User: A glutamate sits in a loop of my target, a GYD domain-containing protein. How does this antibody Fv meet it and the surface nearby?

Target: MPHYLIEFTDDEPDRIIRASNIKAESREGFDVYVAYGPSRQELVIFTGAHVRSVKETVIPRKKPDATEN

Starting design: VH: EVQLVQSGAEVKKPGASVKVSCKASGYTFTSYYIHWVRQAPGQGLEWIGGIYPKSGKTKYRQKFQGRVTMTADTSTSTVYMELSSLRSEDTAVYYCARGPSGYSPDDPYDDIDVWGQGTLVTVSS VL: DVQVTQSPSSLSASVGDRVTITCRSSQSINSGIPYTSLSWYLHKPGKAPQLLIYEITNRLSGVPDRFSGSGSGTDFTLTISSLQPEDFATYYCMQEISYRWTFGQGTKVEIK

The predicted pose of the binder on its target:
């Protein structure tokens, strides 16, 4: 399942989440982003006014430290 | 090896304050909220609040508003939770944790949930 | 504040049983469908809580595939498809909204 980088417009930490896709939608007159799972189930909803960007990303395979051995 | 290491057990009298420390290592300290959760004997897990060390921004459960103060020292990668006006019902194990809210692009590794070992705080006359 | 109601409060089961635990979140009248994540934790006495499932369905690395999460909206489920001896513990759901946490009351899973 892909990973998505969510960048915010406020002073909150950026987040990487797992989802099959993320769609921009309009709900009850508000712009939102909805993250969907493999069966089209809703996983996470973000209020669009707080989201600067949403993009698919790739995480590093492993952290560069002593875990390799 | 992401780690959260807490200060030792405390025994306090009612009306006193306690300050518990949580030292972080193995990740970018300023990139994640650190949360505090407690469990009183025979009770469930209870969230107290959290702090974002980059800005010092705090969020507290309403029940604790006015009695809890959380601070962060970025030079030592340590957060502190101070609980004042202690009562016997504050007797609990207190945990610090970096929770499952995803991970920062500054440190995008699989360690998204890390808990301290717990600190027993006993409030008794 | 958000209310998270978990059921059952306790259950008795045998090794090999299918176990289902449910979690229901309250909704604010003043907001739409505001949630950011729901997680499931395992907790044993004398140990820190252990994350099993995050973002409703995502199993943490190293968590056995007998654990699964499902649900949407306000209703969520943790399923253990075949209970093992190490699975006797207390389970909590936790809802995070804008970095505020709300735990359910817990479900104690005991040996029958």

Reply: That glutamate, E12, forms salt bridges with VH K57 and VH K59, while VL reaches strand residues including L43 and V44. All structures and binding effects here are computed, not measured. Numbering is sequential along each chain, and residues without a VH or VL label are the target's. Each trial modifies the template, the best design so far.

User: What about VH Y to V at position 52 and Y to F at position 109?

Reply: VH Y52 rests against P13, and VH Y109 against P60, K62 and K63. The pair is expected to hurt. The variant cannot be placed reliably, so contacts offer no explanation.

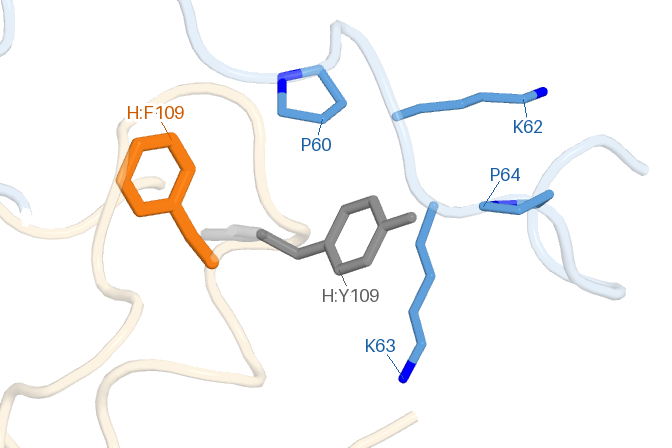
VH Y to F at position 109 is overlaid on the earlier pose near P60, K62 and K63, with the old side chain gray, the new orange and the target blue. Throughout, dashed lines are the polar contacts of just the one model drawn; the text goes by what most predictions agree on, which may be fewer bonds.

User: And VL S to P at position 31, Y to F at position 35 and T to I at position 57?

Reply: VL S31 has no stable partner, VL Y35 touches V44, and VL T57 grazes Q41 and L43. This trial comes out far ahead in the prediction and becomes the template. The pose shifts: VL P31 meets F30, VL F35 nestles among F8, R15 and F46, and VL I57 settles against Q41 and L43. Less polar side chains probably suit these largely hydrophobic patches, though no single replacement can take the credit.

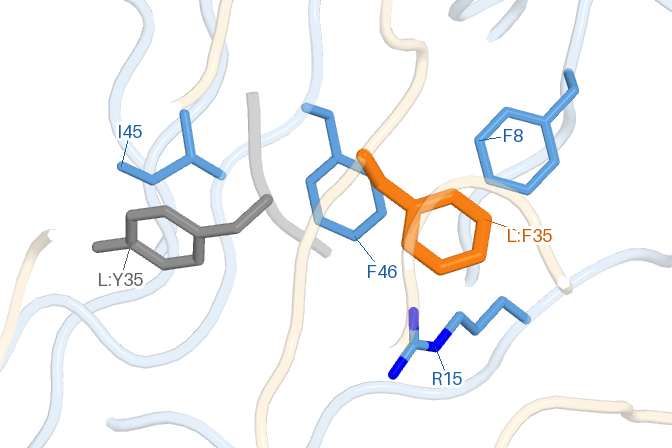
VL Y to F at position 35 appears in the new pose beside F8, R15 and F46.

User: What of VH K to Y at position 57 and D to W at position 110, with VL F to D at position 35?

Reply: VH K57 pairs with E12 and bonds to the D11 backbone, VH D110 touches K62, and VL F35 contacts F8, R15 and F46. The variant is far less likely to bind, by the model. Its pose is uncertain, but losing a salt bridge and bringing a carboxylate to an aromatic patch could both be costly.

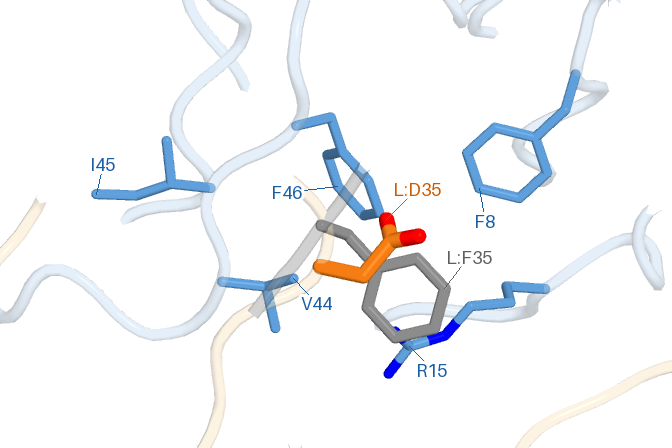
VL F to D at position 35 is shown with F8, R15 and F46.

User: How about VH Y to V at position 52 and Y to I at position 103?

Reply: VH Y52 covers D11 through P13. VH Y103 touches L5, D14, R15, I16 and P60, with a backbone hydrogen bond to D14. Predicted binding is about level, and the template stays. The valine keeps only P13 and the isoleucine only I16, while VH S55 loses its bond to D11. VH P105 gains I16, perhaps compensating, but neither ring seems essential.

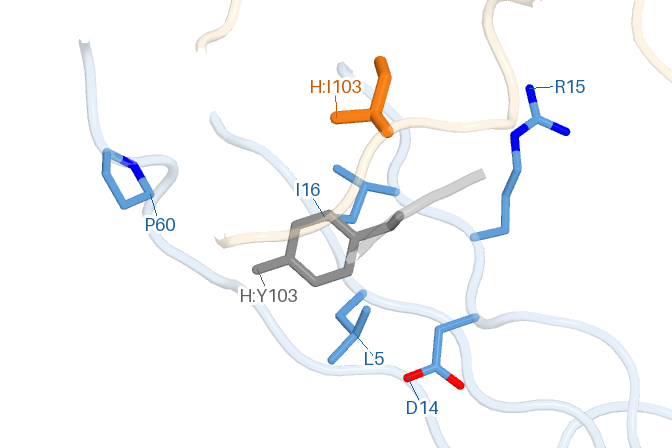
VH Y to I at position 103 is shown near L5, D14 and I16.

User: And VH S to M at position 101, D to Y at position 107 and D to P at position 110?

Reply: VH S101 touches R15, VH D107 brushes P60, and VH D110 meets K62. The prediction hardly moves, so the template stands. The methionine touches I16 and bonds to its backbone, the proline reaches I16 and I59, and the tyrosine finds no lasting partner. The contacts do not explain why this extra packing yields nothing.

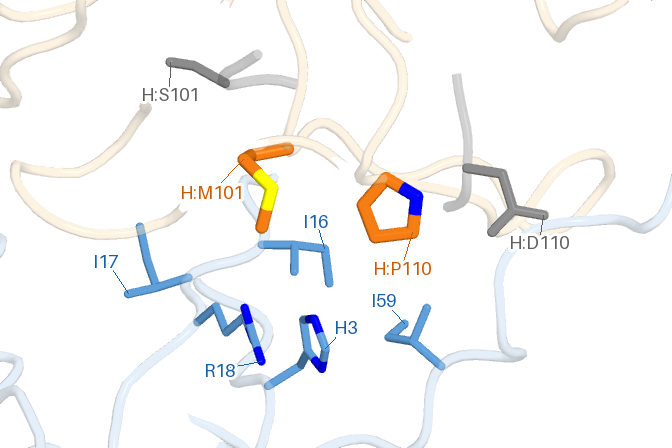
VH S to M at position 101 and D to P at position 110 appear in the new pose near I16 and I59.

User: What about VL I to L at position 33, F to I at position 35 and Y to R at position 99?

Reply: The VL I33 backbone bonds to T47, VL F35 contacts F8, R15 and F46, and VL Y99 lies against E12 and P13, bonding to the latter's backbone. These replacements are predicted to diminish binding. The leucine keeps T47, but the isoleucine misses R15. The arginine pairs with E12 while VH K59 loses that bridge, and it sits close to R15, so it may merely trade salt bridges while adding repulsion.

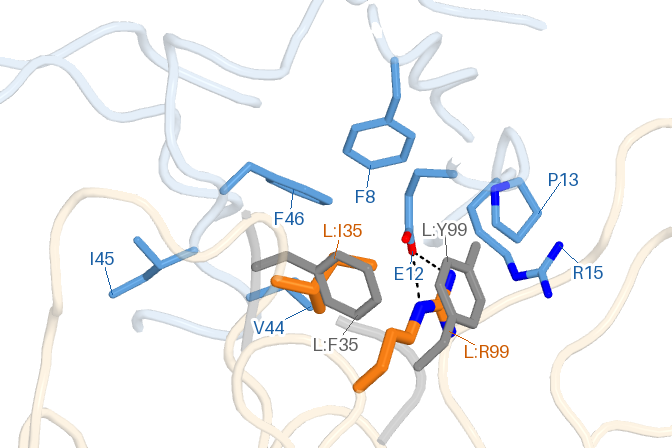
VL F to I at position 35 and Y to R at position 99 are shown with F8, E12, R15 and F46.

User: Suppose VH takes Y to R at position 33, Y to R at position 52 and S to A at position 55?

Reply: Both tyrosines lie against E12 and P13, with VH Y33 hydrogen-bonding to E12. VH Y52 also touches D11, to which VH S55 bonds. The result is a much poorer predicted binder. Both arginines bridge to E12, but VH K57 and VH K59 lose their bridges, and the alanine loses D11. Positive charge probably overcrowds the single glutamate.

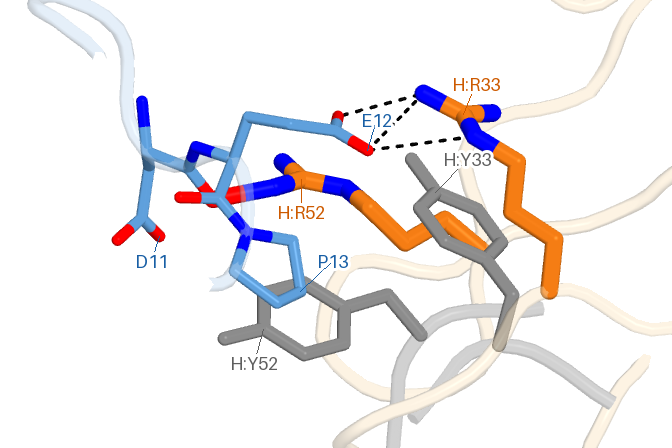
VH Y to R at positions 33 and 52 is shown beside D11, E12 and P13.

User: And VL F to V at position 35 with N to K at position 58?

Reply: VL F35 touches F8, R15 and F46, while VL N58 leans on R18 and bonds to its backbone. This pair comes out behind in the prediction. The valine retains F8 and F46, and the lysine only the backbone bond. A small branched side chain may fill the aromatic patch less well than phenylalanine.

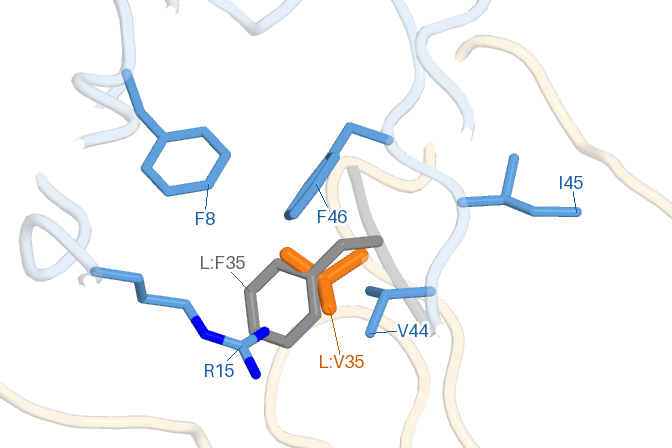
VL F to V at position 35 is shown among F8, R15 and F46.

User: What of VH S to W at position 101 and D to W at position 110, with VL I to H at position 57?

Reply: VH S101 meets R15, VH D110 meets K62, and VL I57 contacts Q41 and L43. The combination is expected to hurt. VH W101 keeps R15, VH W110 reaches H3, I16 and I59, and the histidine swaps Q41 for M1. VL E55 and VL N58 lose their bonds to the R18 backbone, possibly because the added bulk displaces their loop.

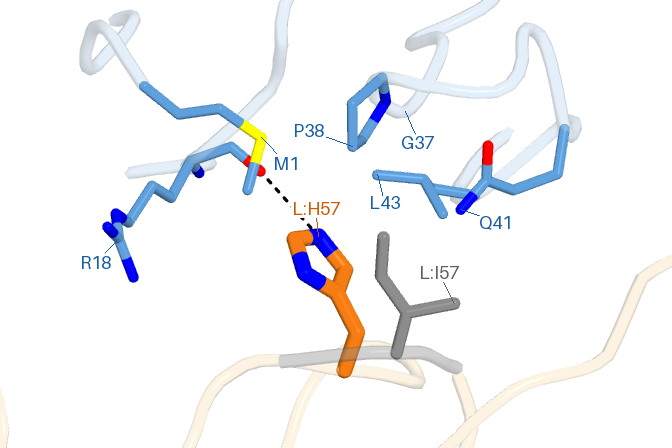
VL I to H at position 57 is shown near M1, Q41 and L43.

User: How about VH S to D at position 31 and P to F at position 108?

Reply: VH S31 skims P13, and VH P108 rests on K62. The variant is less likely to bind, by the model. The aspartate remains peripheral, while the phenylalanine spans R61 through K63. Meanwhile VH Y52 loses D11 and E12, and VH K57 its bond to D11, which may outweigh that gain.

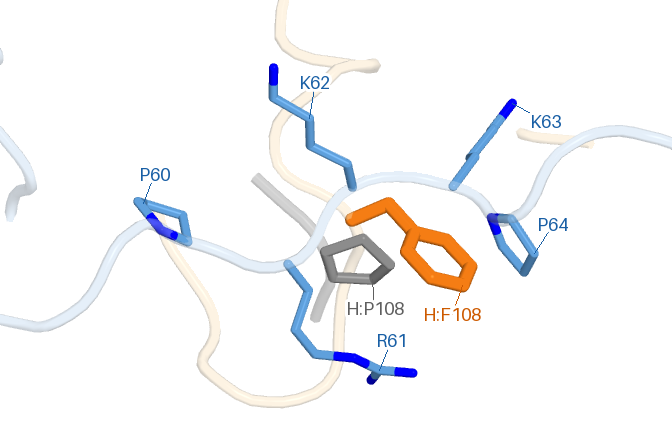
VH P to F at position 108 is shown beside R61, K62 and K63.

User: And VH D to Y at position 111 with VL E to F at position 55?

Reply: VH D111 grazes K62, while VL E55 touches I17 and V44 and bonds to the R18 backbone. The pair is predicted to diminish binding. The tyrosine has no steady contact. The phenylalanine keeps the packing but lacks the bond, and VL N58 loses its own, suggesting this spot needs some polarity.

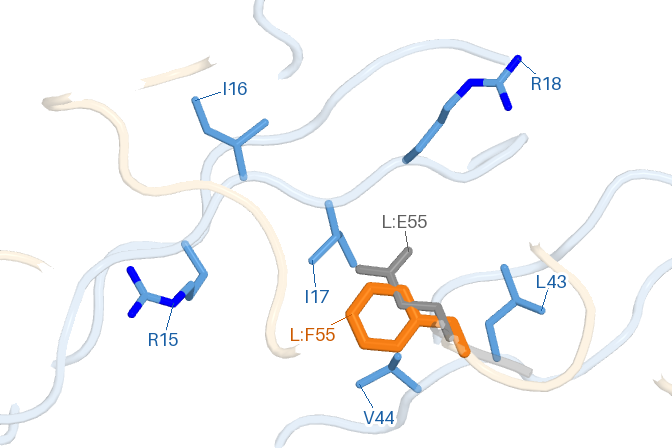
VL E to F at position 55 is shown with I17, R18 and V44.

User: What about VH Y to W at position 33 and S to Y at position 55, with VL E to Q at position 96?

Reply: VH Y33 bonds to E12 and lies against it and P13, VH S55 bonds to D11, and VL E96 just reaches R15. This trial falls far behind in the prediction. The tryptophan keeps the E12 bond and P13, the tyrosine merely rests on D11, and the glutamine has no stable partner. Crowding at the loop and losing a negative charge near R15 are plausible causes.

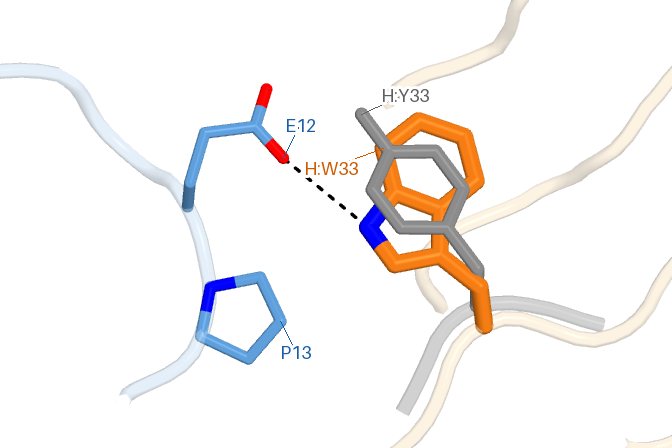
VH Y to W at position 33 is shown beside E12 and P13.

User: And VH K to R at position 57, with VL Y to Q at position 54 and E to I at position 55?

Reply: VH K57 holds D11 and E12, VL Y54 brushes R18, and VL E55 contacts I17, V44 and the R18 backbone. This makes a poorer predicted binder. The arginine preserves the lysine's bonds, the glutamine loses touch, and the isoleucine adds L43 but gives up the R18 bond. Again, hydrophobic packing may not substitute for the glutamate's polarity.

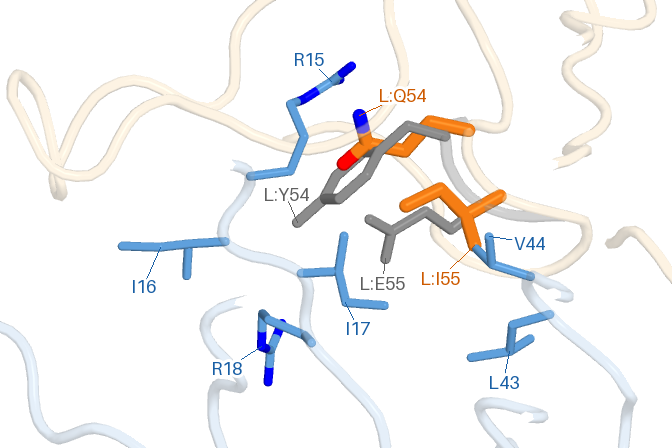
VL Y to Q at position 54 and E to I at position 55 are shown near I17, R18, L43 and V44.

User: What of VL N to S at position 30 and L to A at position 38?

Reply: The VL N30 backbone bonds to T47, and VL L38 has no steady target contact. These replacements are expected to help, and they join the template. The serine keeps the bond, the alanine stays off the target, and VL S37 gains a bond to the L43 backbone. Smaller side chains may let the loop settle against the strand.

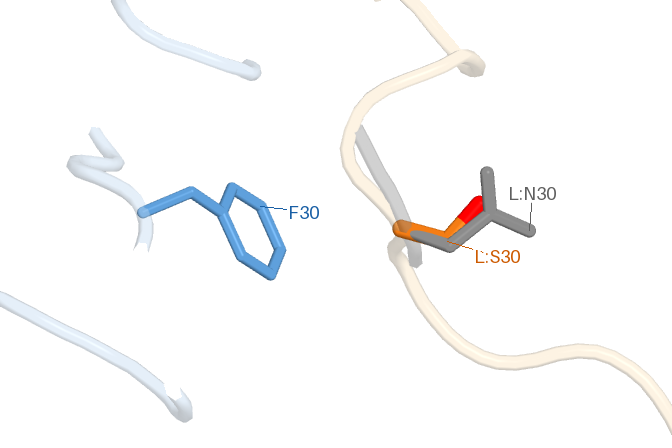
VL N to S at position 30 is shown beside the target's F30.

User: How about VH S to Y at position 55 with VL P to F at position 31?

Reply: VH S55 bonds to D11, and VL P31 touches F30. The variant comes out behind in the prediction. The tyrosine rests on D11 without bonding, and the phenylalanine spreads over R27, E28, F30 and V32. However, VL I29 loses F30 and VL S37 loses V44, so the larger ring may unsettle its loop.

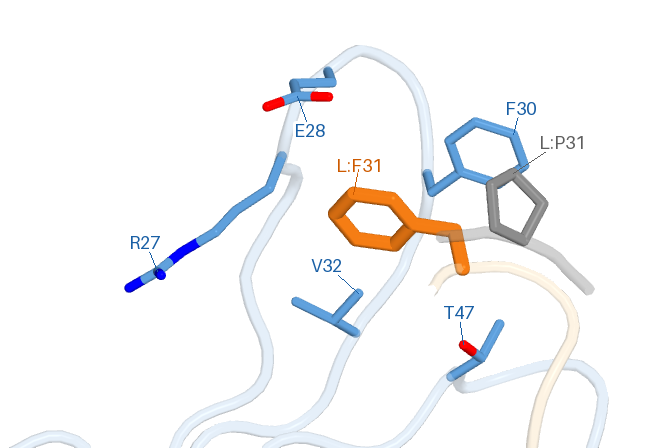
VL P to F at position 31 is shown with R27, E28, F30 and V32.

User: Which design leads overall?

Reply: The template carrying VL S30, VL P31, VL F35, VL A38 and VL I57, with VH unchanged. It is a far better predicted binder than the start, and its interface is modelled with confidence.

Final design: VH: EVQLVQSGAEVKKPGASVKVSCKASGYTFTSYYIHWVRQAPGQGLEWIGGIYPKSGKTKYRQKFQGRVTMTADTSTSTVYMELSSLRSEDTAVYYCARGPSGYSPDDPYDDIDVWGQGTLVTVSS VL: DVQVTQSPSSLSASVGDRVTITCRSSQSISPGIPFTSASWYLHKPGKAPQLLIYEIINRLSGVPDRFSGSGSGTDFTLTISSLQPEDFATYYCMQEISYRWTFGQGTKVEIK

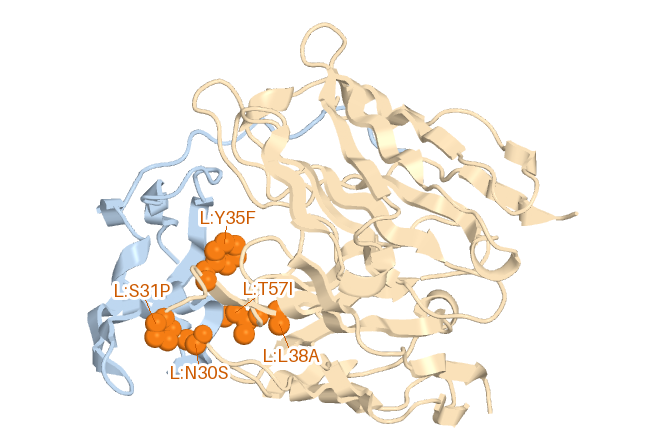
The whole complex shows the target in pale blue and the binder in pale orange, with side chains that differ from the start as orange spheres.

User: What does this target want from a binder?

Reply: The predictions favor nonpolar side chains at three spots: VL F35 against F8 and F46, VL P31 against F30, and VL I57 against L43. They also favor the small VL S30 and VL A38, in a loop whose backbone pairs with I45 and T47.

Charged patches call for matched partners. VH K57, VH K59 and the hydroxyl of VH Y33 hold E12, while VL E55 and VL E96 bridge to R15 in the final model. VH positions 101 and 103 appear more tolerant.

The predictions disfavor crowding E12 with arginines, making VL position 55 hydrophobic, or putting smaller or charged residues at VL position 35. Bulk that gains contacts locally often costs others nearby. Because the replacements come in groups, each single-position preference remains an inference.